# An antibody Fv against a Roadblock/LC7 protein

Our target is a Roadblock/LC7 domain-containing protein from Flavobacteriaceae. The site we are looking at is mostly helical, with some strand and loop, and it mixes charged residues with serines and leucines.

Here is the target: MPKPIDLDALIEDIDVECGFIFDSDGVLEESMYLDLSENFAAMSSMITTMCREIAEDFELGEIDNIILNAQSGLFVVKKVEEDRYLGVVTYDSSKLALIHRRLQSLFQETEA

And here is the starting Fv: VH: QITLKESGPTLVKPTQTLTLTCTFSGFSLNFDVTIDSWIRQPPGKALEWLASIFWDDTKAYNPSLKSRLTVTKDTSKNQVVLTMTNMDPVDTATYYCARRTMDPSWYWGQGTLVTVSS VL: DIQMTQSPSSLSTSVGDRVTITCRASQDIYDFVAWYQQKPGKAPKLLIYDASKLQSGVASRFSGSGSGTDFTFTISSLQPEDVATYFCQQDKSKSLTFGQGTKLEIK

Here is the predicted structure of the unmutated complex.
Amino acid sequence: MPKPIDLDALIEDIDVECGFIFDSDGVLEESMYLDLSENFAAMSSMITTMCREIAEDFELGEIDNIILNAQSGLFVVKKVEEDRYLGVVTYDSSKLALIHRRLQSLFQETEA
Amino acid sequence: QITLKESGPTLVKPTQTLTLTCTFSGFSLNFDVTIDSWIRQPPGKALEWLASIFWDDTKAYNPSLKSRLTVTKDTSKNQVVLTMTNMDPVDTATYYCARRTMDPSWYWGQGTLVTVSS
Amino acid sequence: DIQMTQSPSSLSTSVGDRVTITCRASQDIYDFVAWYQQKPGKAPKLLIYDASKLQSGVASRFSGSGSGTDFTFTISSLQPEDVATYFCQQDKSKSLTFGQGTKLEIK
């Protein structure tokens, strides 16, 4: 069974604008503070799939996260399980290092 | 080897402006998502945060000192610069720079003692 | 600003004893707490991050716990080299704040 994610608590924890959980087929699991969340899940799964193919072709290994830095904010996708991704959006790009560190701490196993 | 080094004057007269430079080495230049901070510690006292500059050039300042502080980044030299105006003997302290990257830890410099006296 | 109130301000105890230091945050900071050791003339050294995670290369006698507003730092068996000042730091906001420190001495 996948671990439950308290999306509302997570959004407050890392202080982002919105969040959603989706799979590689673009199926939305849950969203918070996001309109048109099914559209964003579909688009995000396409981006994730393309990045995974690029990583495979360059032999970079498994995708852990994707970071989109735009002029007015960030979109971050974190792989939380084999076929389960968390997307978050913030309009404060200065938070990137803090968000990334927190998501790594919450969803990545300690390496041996 | 990751290192941070504070540099600048060790003696400053009251009312003068202090300029301190933090030079970073051993960090990757290709992707540098960082938070760079200045913290001071008066002799025998607690640490006091002064200012931070983020990778996207956002700046944050200690509200009680904001009017006296400016932090800037020179990416071509791998340096962060703190300017503090109107120095007073109460500002005598060891000044540290520190950096957070995408990993879970802060990297600290060794600190530089700045004495403010006539 | 998030205030960090640390106690005790000083502590004198014996080698081998268990040491406990606490920090209380003025608002919920989840587990965004770090603990540092500082020896005279040296920069702070990170021991614990995210309230309970041990930094690489740090001895296992050091530990941390807590969430929300109340946090505890523990040395399970005090060693002579542990004489230092210890600080907590909140890491939730863009403003950094530190506890006032606990000076640890050996009787």

Every structure we discuss is predicted, and every effect on binding is computed from those structures rather than measured. Binder residues carry the label VH or VL, and unlabelled residues belong to the target. Numbering runs sequentially along each chain, without an antibody scheme. We compare each mutant with the incumbent, the best design so far.

## CDR-L3 and CDR-H2, around target S94

We begin with VL K94L. In terms of predicted binding, it is a large step backward from the starting design. The lysine, in CDR-L3, forms a salt bridge with target D92 and a hydrogen bond to S94. Leucine can do neither, which probably explains why this mutant has no reliable placement on the target.

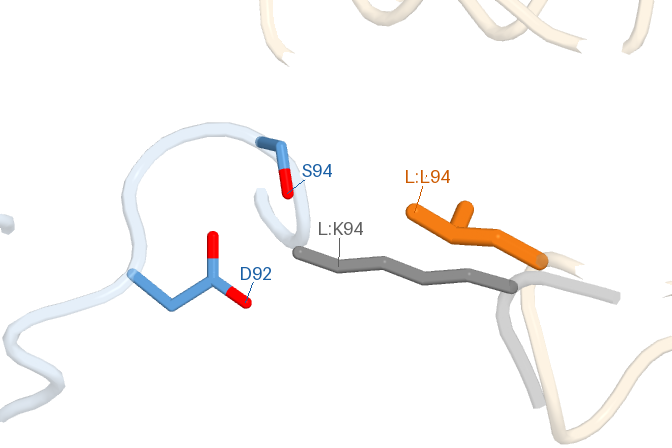
VL K94L laid onto the incumbent's pose, with the old side chain gray, the new one orange, and target D92 and S94 blue. Dashes in these pictures mark polar contacts in a single prediction; the discussion ignores those that don't recur across predictions.

Next is VH W55V, in CDR-H2. Of the two designs, the better predicted binder is the incumbent, by far. The tryptophan lies against target N69, L74, S93 and L96 and hydrogen-bonds to the S93 backbone. Valine presumably falls short in both reach and hydrogen bonding, and the modelled complex becomes uncertain.

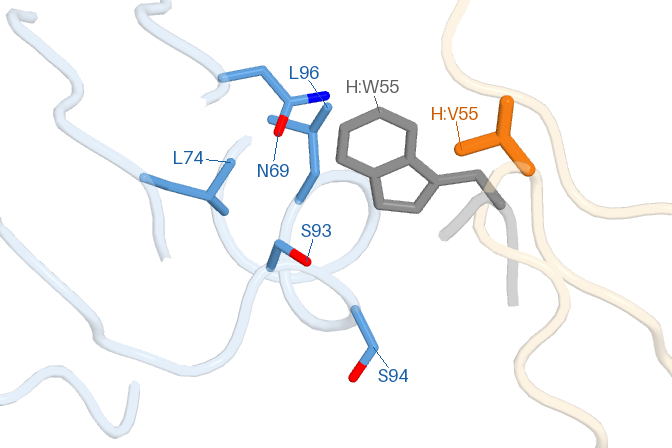
VH W55V with target N69, L74, S93 and L96.

In the same loop, the predicted affinity of VH T58V comes out behind. The threonine rests on target S94, whereas the valine mutant has no dependable pose. These side chains are nearly the same size, so the hydroxyl may matter, although it shows no hydrogen bond to the target.

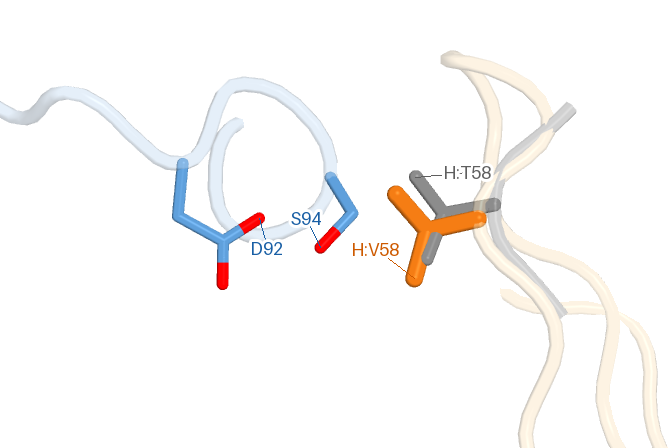
VH T58V laid onto the incumbent's pose, beside target D92 and S94.

## CDR-L1, CDR-H2 and CDR-L2

What VL Y30I produces is tighter predicted binding. This CDR-L1 position touches target D13 as either tyrosine or isoleucine. Elsewhere, VL D28 comes near the similarly charged D13, and VH W55 loses touch with L74. Those shifts don't explain the gain, but the mutant becomes our incumbent.

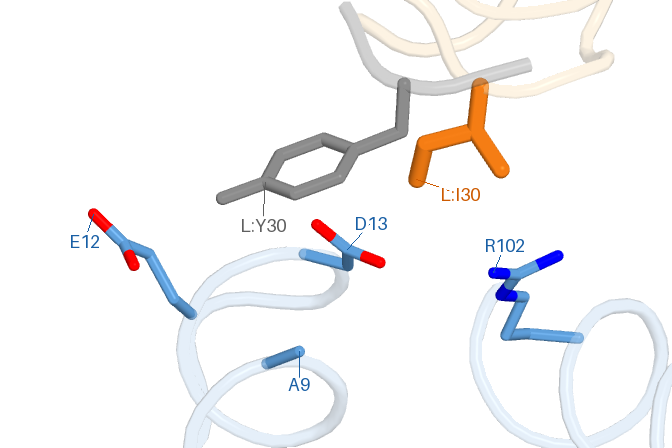
VL Y30I with target A9, E12, D13 and R102.

Now take VH W55Y, which in predicted binding is neither a gain nor a loss. Tyrosine keeps the packing on target S93 and L96 and the bond to the S93 backbone, and it meets N69 with a hydrogen bond in place of packing. VH V33 leaves A97, and VL D28 moves away from D13. A polar aromatic ring seems to supply what valine cannot. We keep the tryptophan.

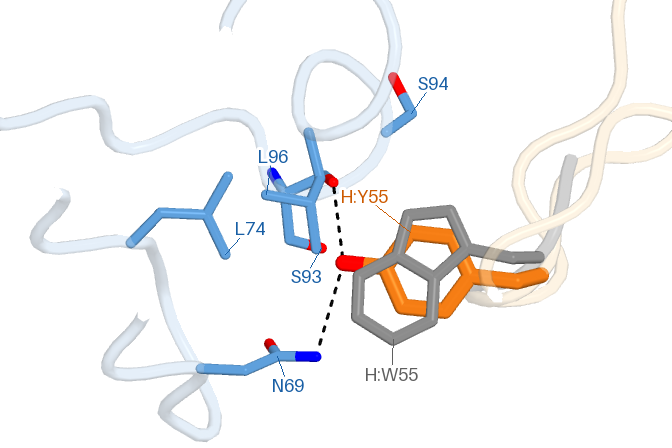
VH W55Y with target N69, L74, S93 and L96.

Between the incumbent and VL D50Y, the predictions strongly prefer the incumbent. This CDR-L2 aspartate sits against target R101 in a salt bridge. Tyrosine removes the charge and adds bulk, and either change could be why no convincing complex emerges.

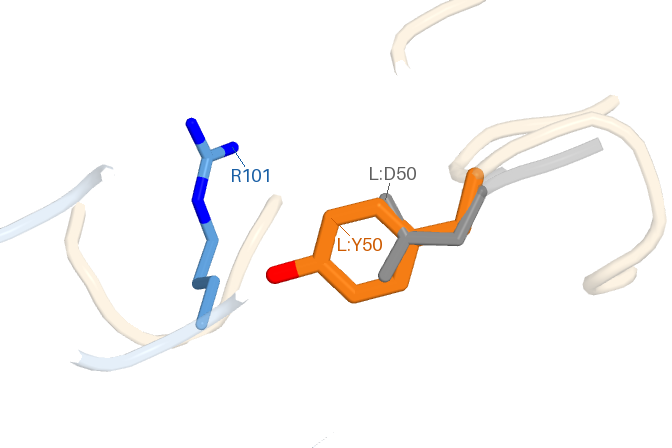
VL D50Y beside target R101.

Back in CDR-L1, VL D31G comes out behind in computed affinity. The aspartate hydrogen-bonds to target S105, while glycine holds no consistent contact. The effects spread: VH I35 picks up A97 and L98, and the VH T101 backbone bonds to R101, but VH R100 comes off R101, VL F32 comes off L98, and VL D50 loses its salt bridge. The losses apparently outweigh the gains.

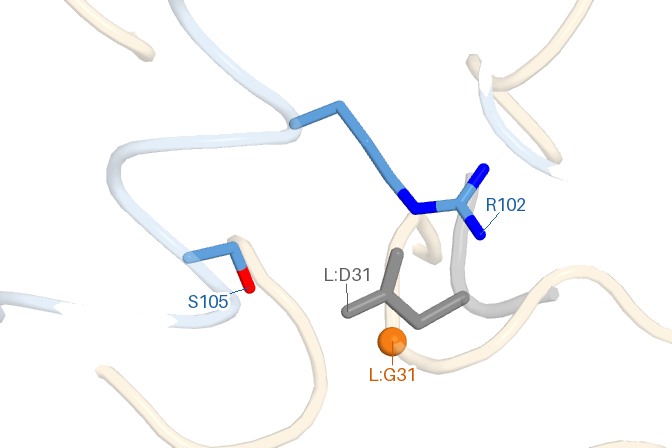
VL D31G with target R102 and S105.

## The stretch from target D92 to S94

VL K94N produces much weaker predicted binding. The lysine's links to target D92 and S94 give way to an unresolved pose. Asparagine can hydrogen-bond, yet it fares poorly, as leucine does, so the position seems to need positive charge, length, or both.

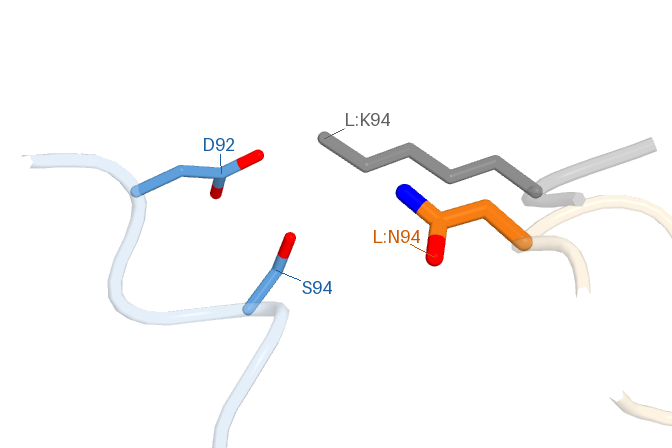
VL K94N with target D92 and S94.

In modelled binding, VH D56L is a long step backward. This CDR-H2 aspartate nestles against target S93 and S94, hydrogen-bonding to S93 and to the S94 backbone, though it also lies near the negative D92. With leucine, the Fv cannot be placed with confidence. The hydrogen bonds are probably worth more than any relief from repulsion.

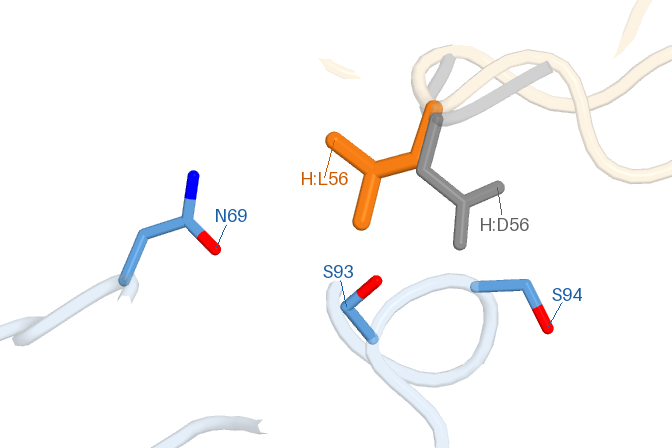
VH D56L laid onto the incumbent's pose, with target N69, S93 and S94.

What about VH D56R? Of the two, the incumbent is again expected to bind far better. Arginine might in principle pair with target D92, but no trustworthy pose appears. A long hydrogen-bond donor is likely a poor substitute for a short acceptor tucked against the serines.

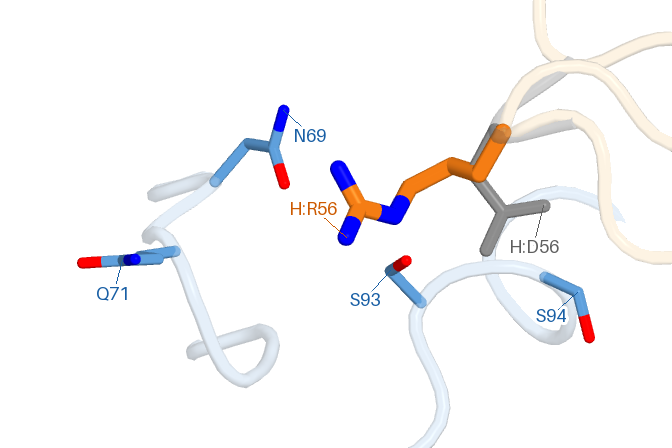
VH D56R laid onto the incumbent's pose, with target N69, Q71, S93 and S94.

The predicted affinity of VH T58L comes out far behind. Where threonine meets target S94, leucine leaves the binding arrangement in doubt. Like valine it lacks the hydroxyl, and its extra bulk may account for the larger penalty.

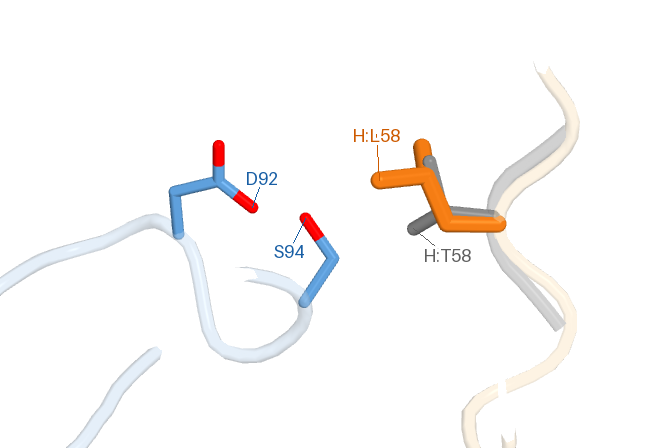
VH T58L laid onto the incumbent's pose, beside target D92 and S94.

With VH D56N, the prediction is much weaker binding. Asparagine nearly matches aspartate in shape, yet the hydrogen-bonded fit at target S93 and S94 gives way to an uncertain complex. Together with leucine and arginine, this suggests that the carboxylate itself is what suits this spot.

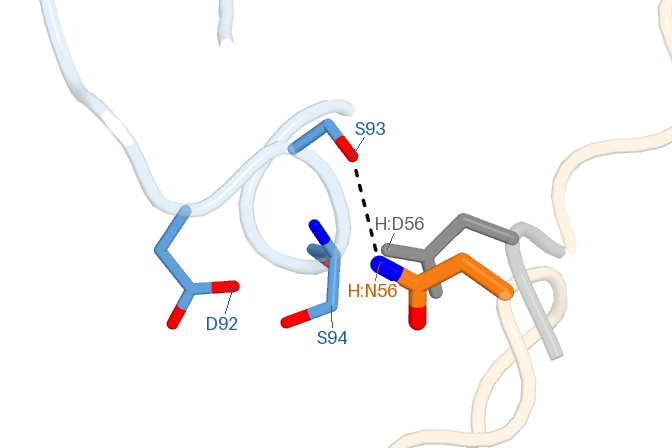
VH D56N with target D92, S93 and S94.

## The VL loops along target R101 to S105

In terms of predicted binding, VL D50G is a step backward. Glycine only grazes target R101, where aspartate makes a salt bridge. VH W55 regains L74 and the VH M102 backbone bonds to H100, while VH R100 leaves R101 and VL D28 leaves D13. Glycine costs less than tyrosine, which suggests that losing the charge hurts and added bulk hurts further.

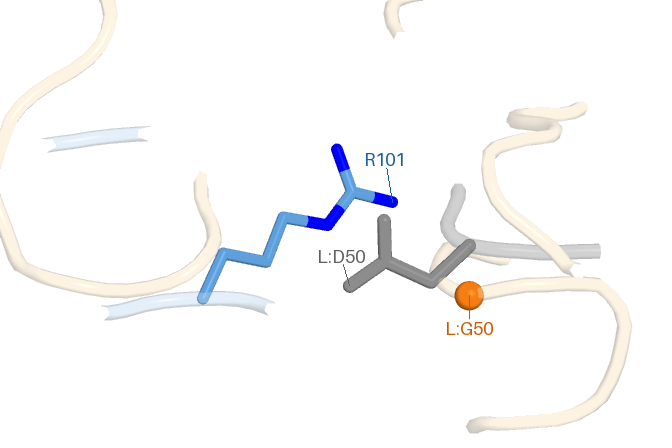
VL D50G beside target R101.

Of the incumbent and VL K53Y, neither is predicted to be the better binder. Lysine and tyrosine both just brush target S105, and elsewhere VL D28 drifts from D13. This CDR-L2 position appears peripheral, and the lysine stays.

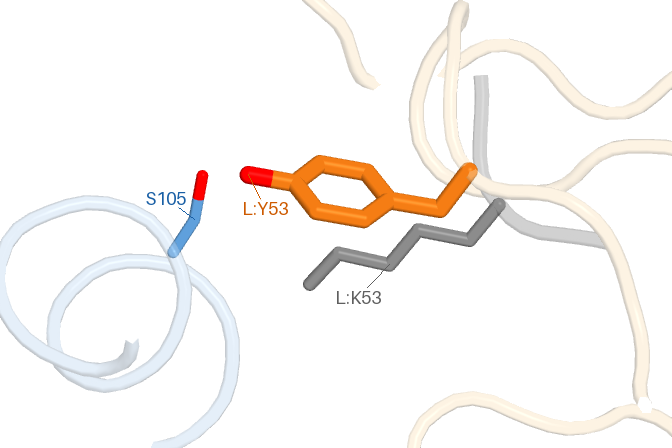
VL K53Y beside target S105.

The computed affinity of VL D31E comes out ahead. Glutamate keeps the hydrogen bond to target S105 and adds a salt bridge with R102. Its extra methylene plausibly brings the charge within reach of the arginine. We carry this edit forward.

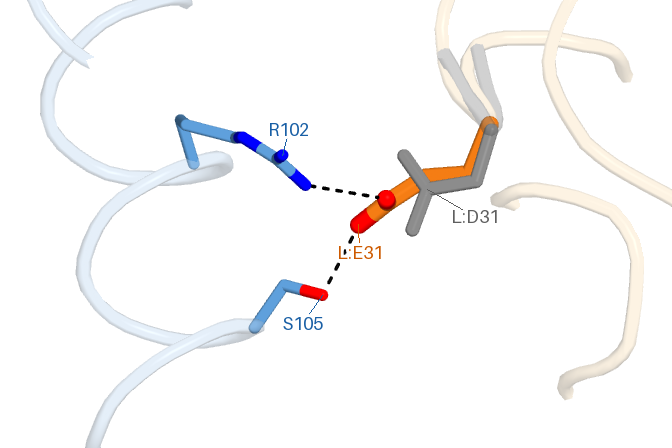
VL D31E with target R102 and S105.

Next door, VL I30K produces far weaker predicted binding. In the incumbent, the isoleucine lies against both target D13 and R102, while the lysine mutant finds no well-defined pose. A positive charge might suit D13, but repulsion from R102 or the loss of compact nonpolar packing may dominate.

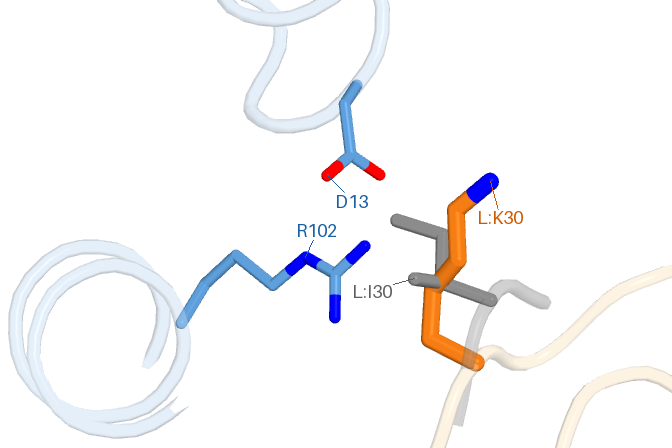
VL I30K with target D13 and R102.

## CDR-H3 and target R101

In predicted binding, VH R100N is an improvement on the incumbent. The binder's arginine presses against target R101, putting positive charges side by side, whereas asparagine hardly reaches it. Relief of that repulsion probably outweighs the lost packing, and this mutant takes over.

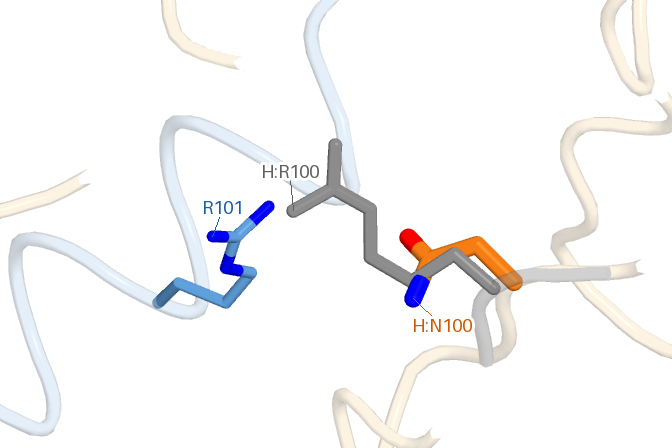
VH R100N beside target R101.

Between that incumbent and VH P104G, the better predicted binder is the mutant. Proline leans on target R101, and glycine makes only glancing contact. Glycine might give the loop freedom or the arginine room, but the contacts alone don't explain the result. We keep the edit.

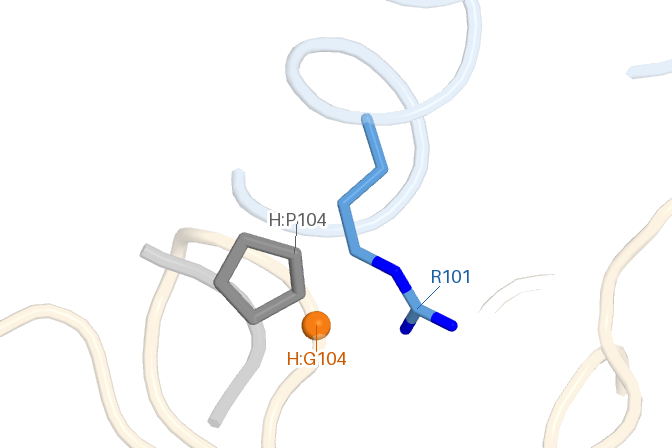
VH P104G beside target R101.

## The interface as a whole

The best design of the series combines VL Y30I, VL D31E, VH R100N and VH P104G. It is predicted to bind far better than the start, with a confidently modelled interface.

Here is its sequence: VH: QITLKESGPTLVKPTQTLTLTCTFSGFSLNFDVTIDSWIRQPPGKALEWLASIFWDDTKAYNPSLKSRLTVTKDTSKNQVVLTMTNMDPVDTATYYCARNTMDGSWYWGQGTLVTVSS VL: DIQMTQSPSSLSTSVGDRVTITCRASQDIIEFVAWYQQKPGKAPKLLIYDASKLQSGVASRFSGSGSGTDFTFTISSLQPEDVATYFCQQDKSKSLTFGQGTKLEIK

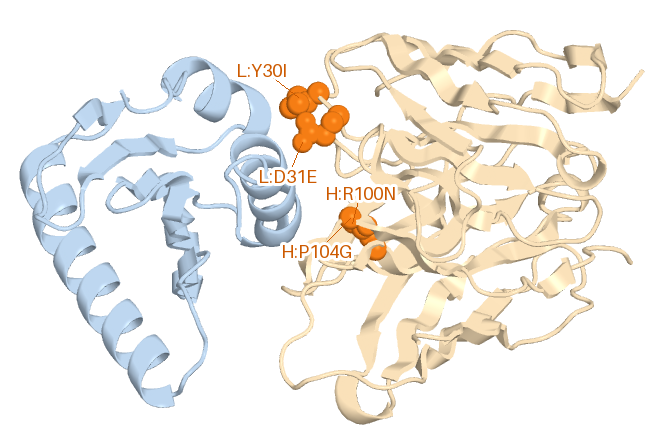
The whole final complex, with the target pale blue, the binder pale orange, and side chains that differ from the start as orange spheres.

So what does this target want from a binder? Around target D92 to L96, the predictions favor lysine at VL 94, aspartate at VH 56, the small polar threonine at VH 58, and a hydrogen-bonding aromatic, tryptophan or tyrosine, at VH 55.

Facing the target's arginines, they favor acids: VL D50 pairs with R101, as does the unedited VL D91, and glutamate at VL 31 reaches R102. Nearby, they prefer isoleucine at VL 30, neutral asparagine at VH 100 and glycine at VH 104. VH V33, VH F54, VH M102 and VL F32 supply further packing, though no mutant tests them.

The predictions argue against positive charge at VL 30 or VH 100, against removing the acids at VL 31 and VL 50, and against replacing the polar residues around target S94, even with side chains of similar shape.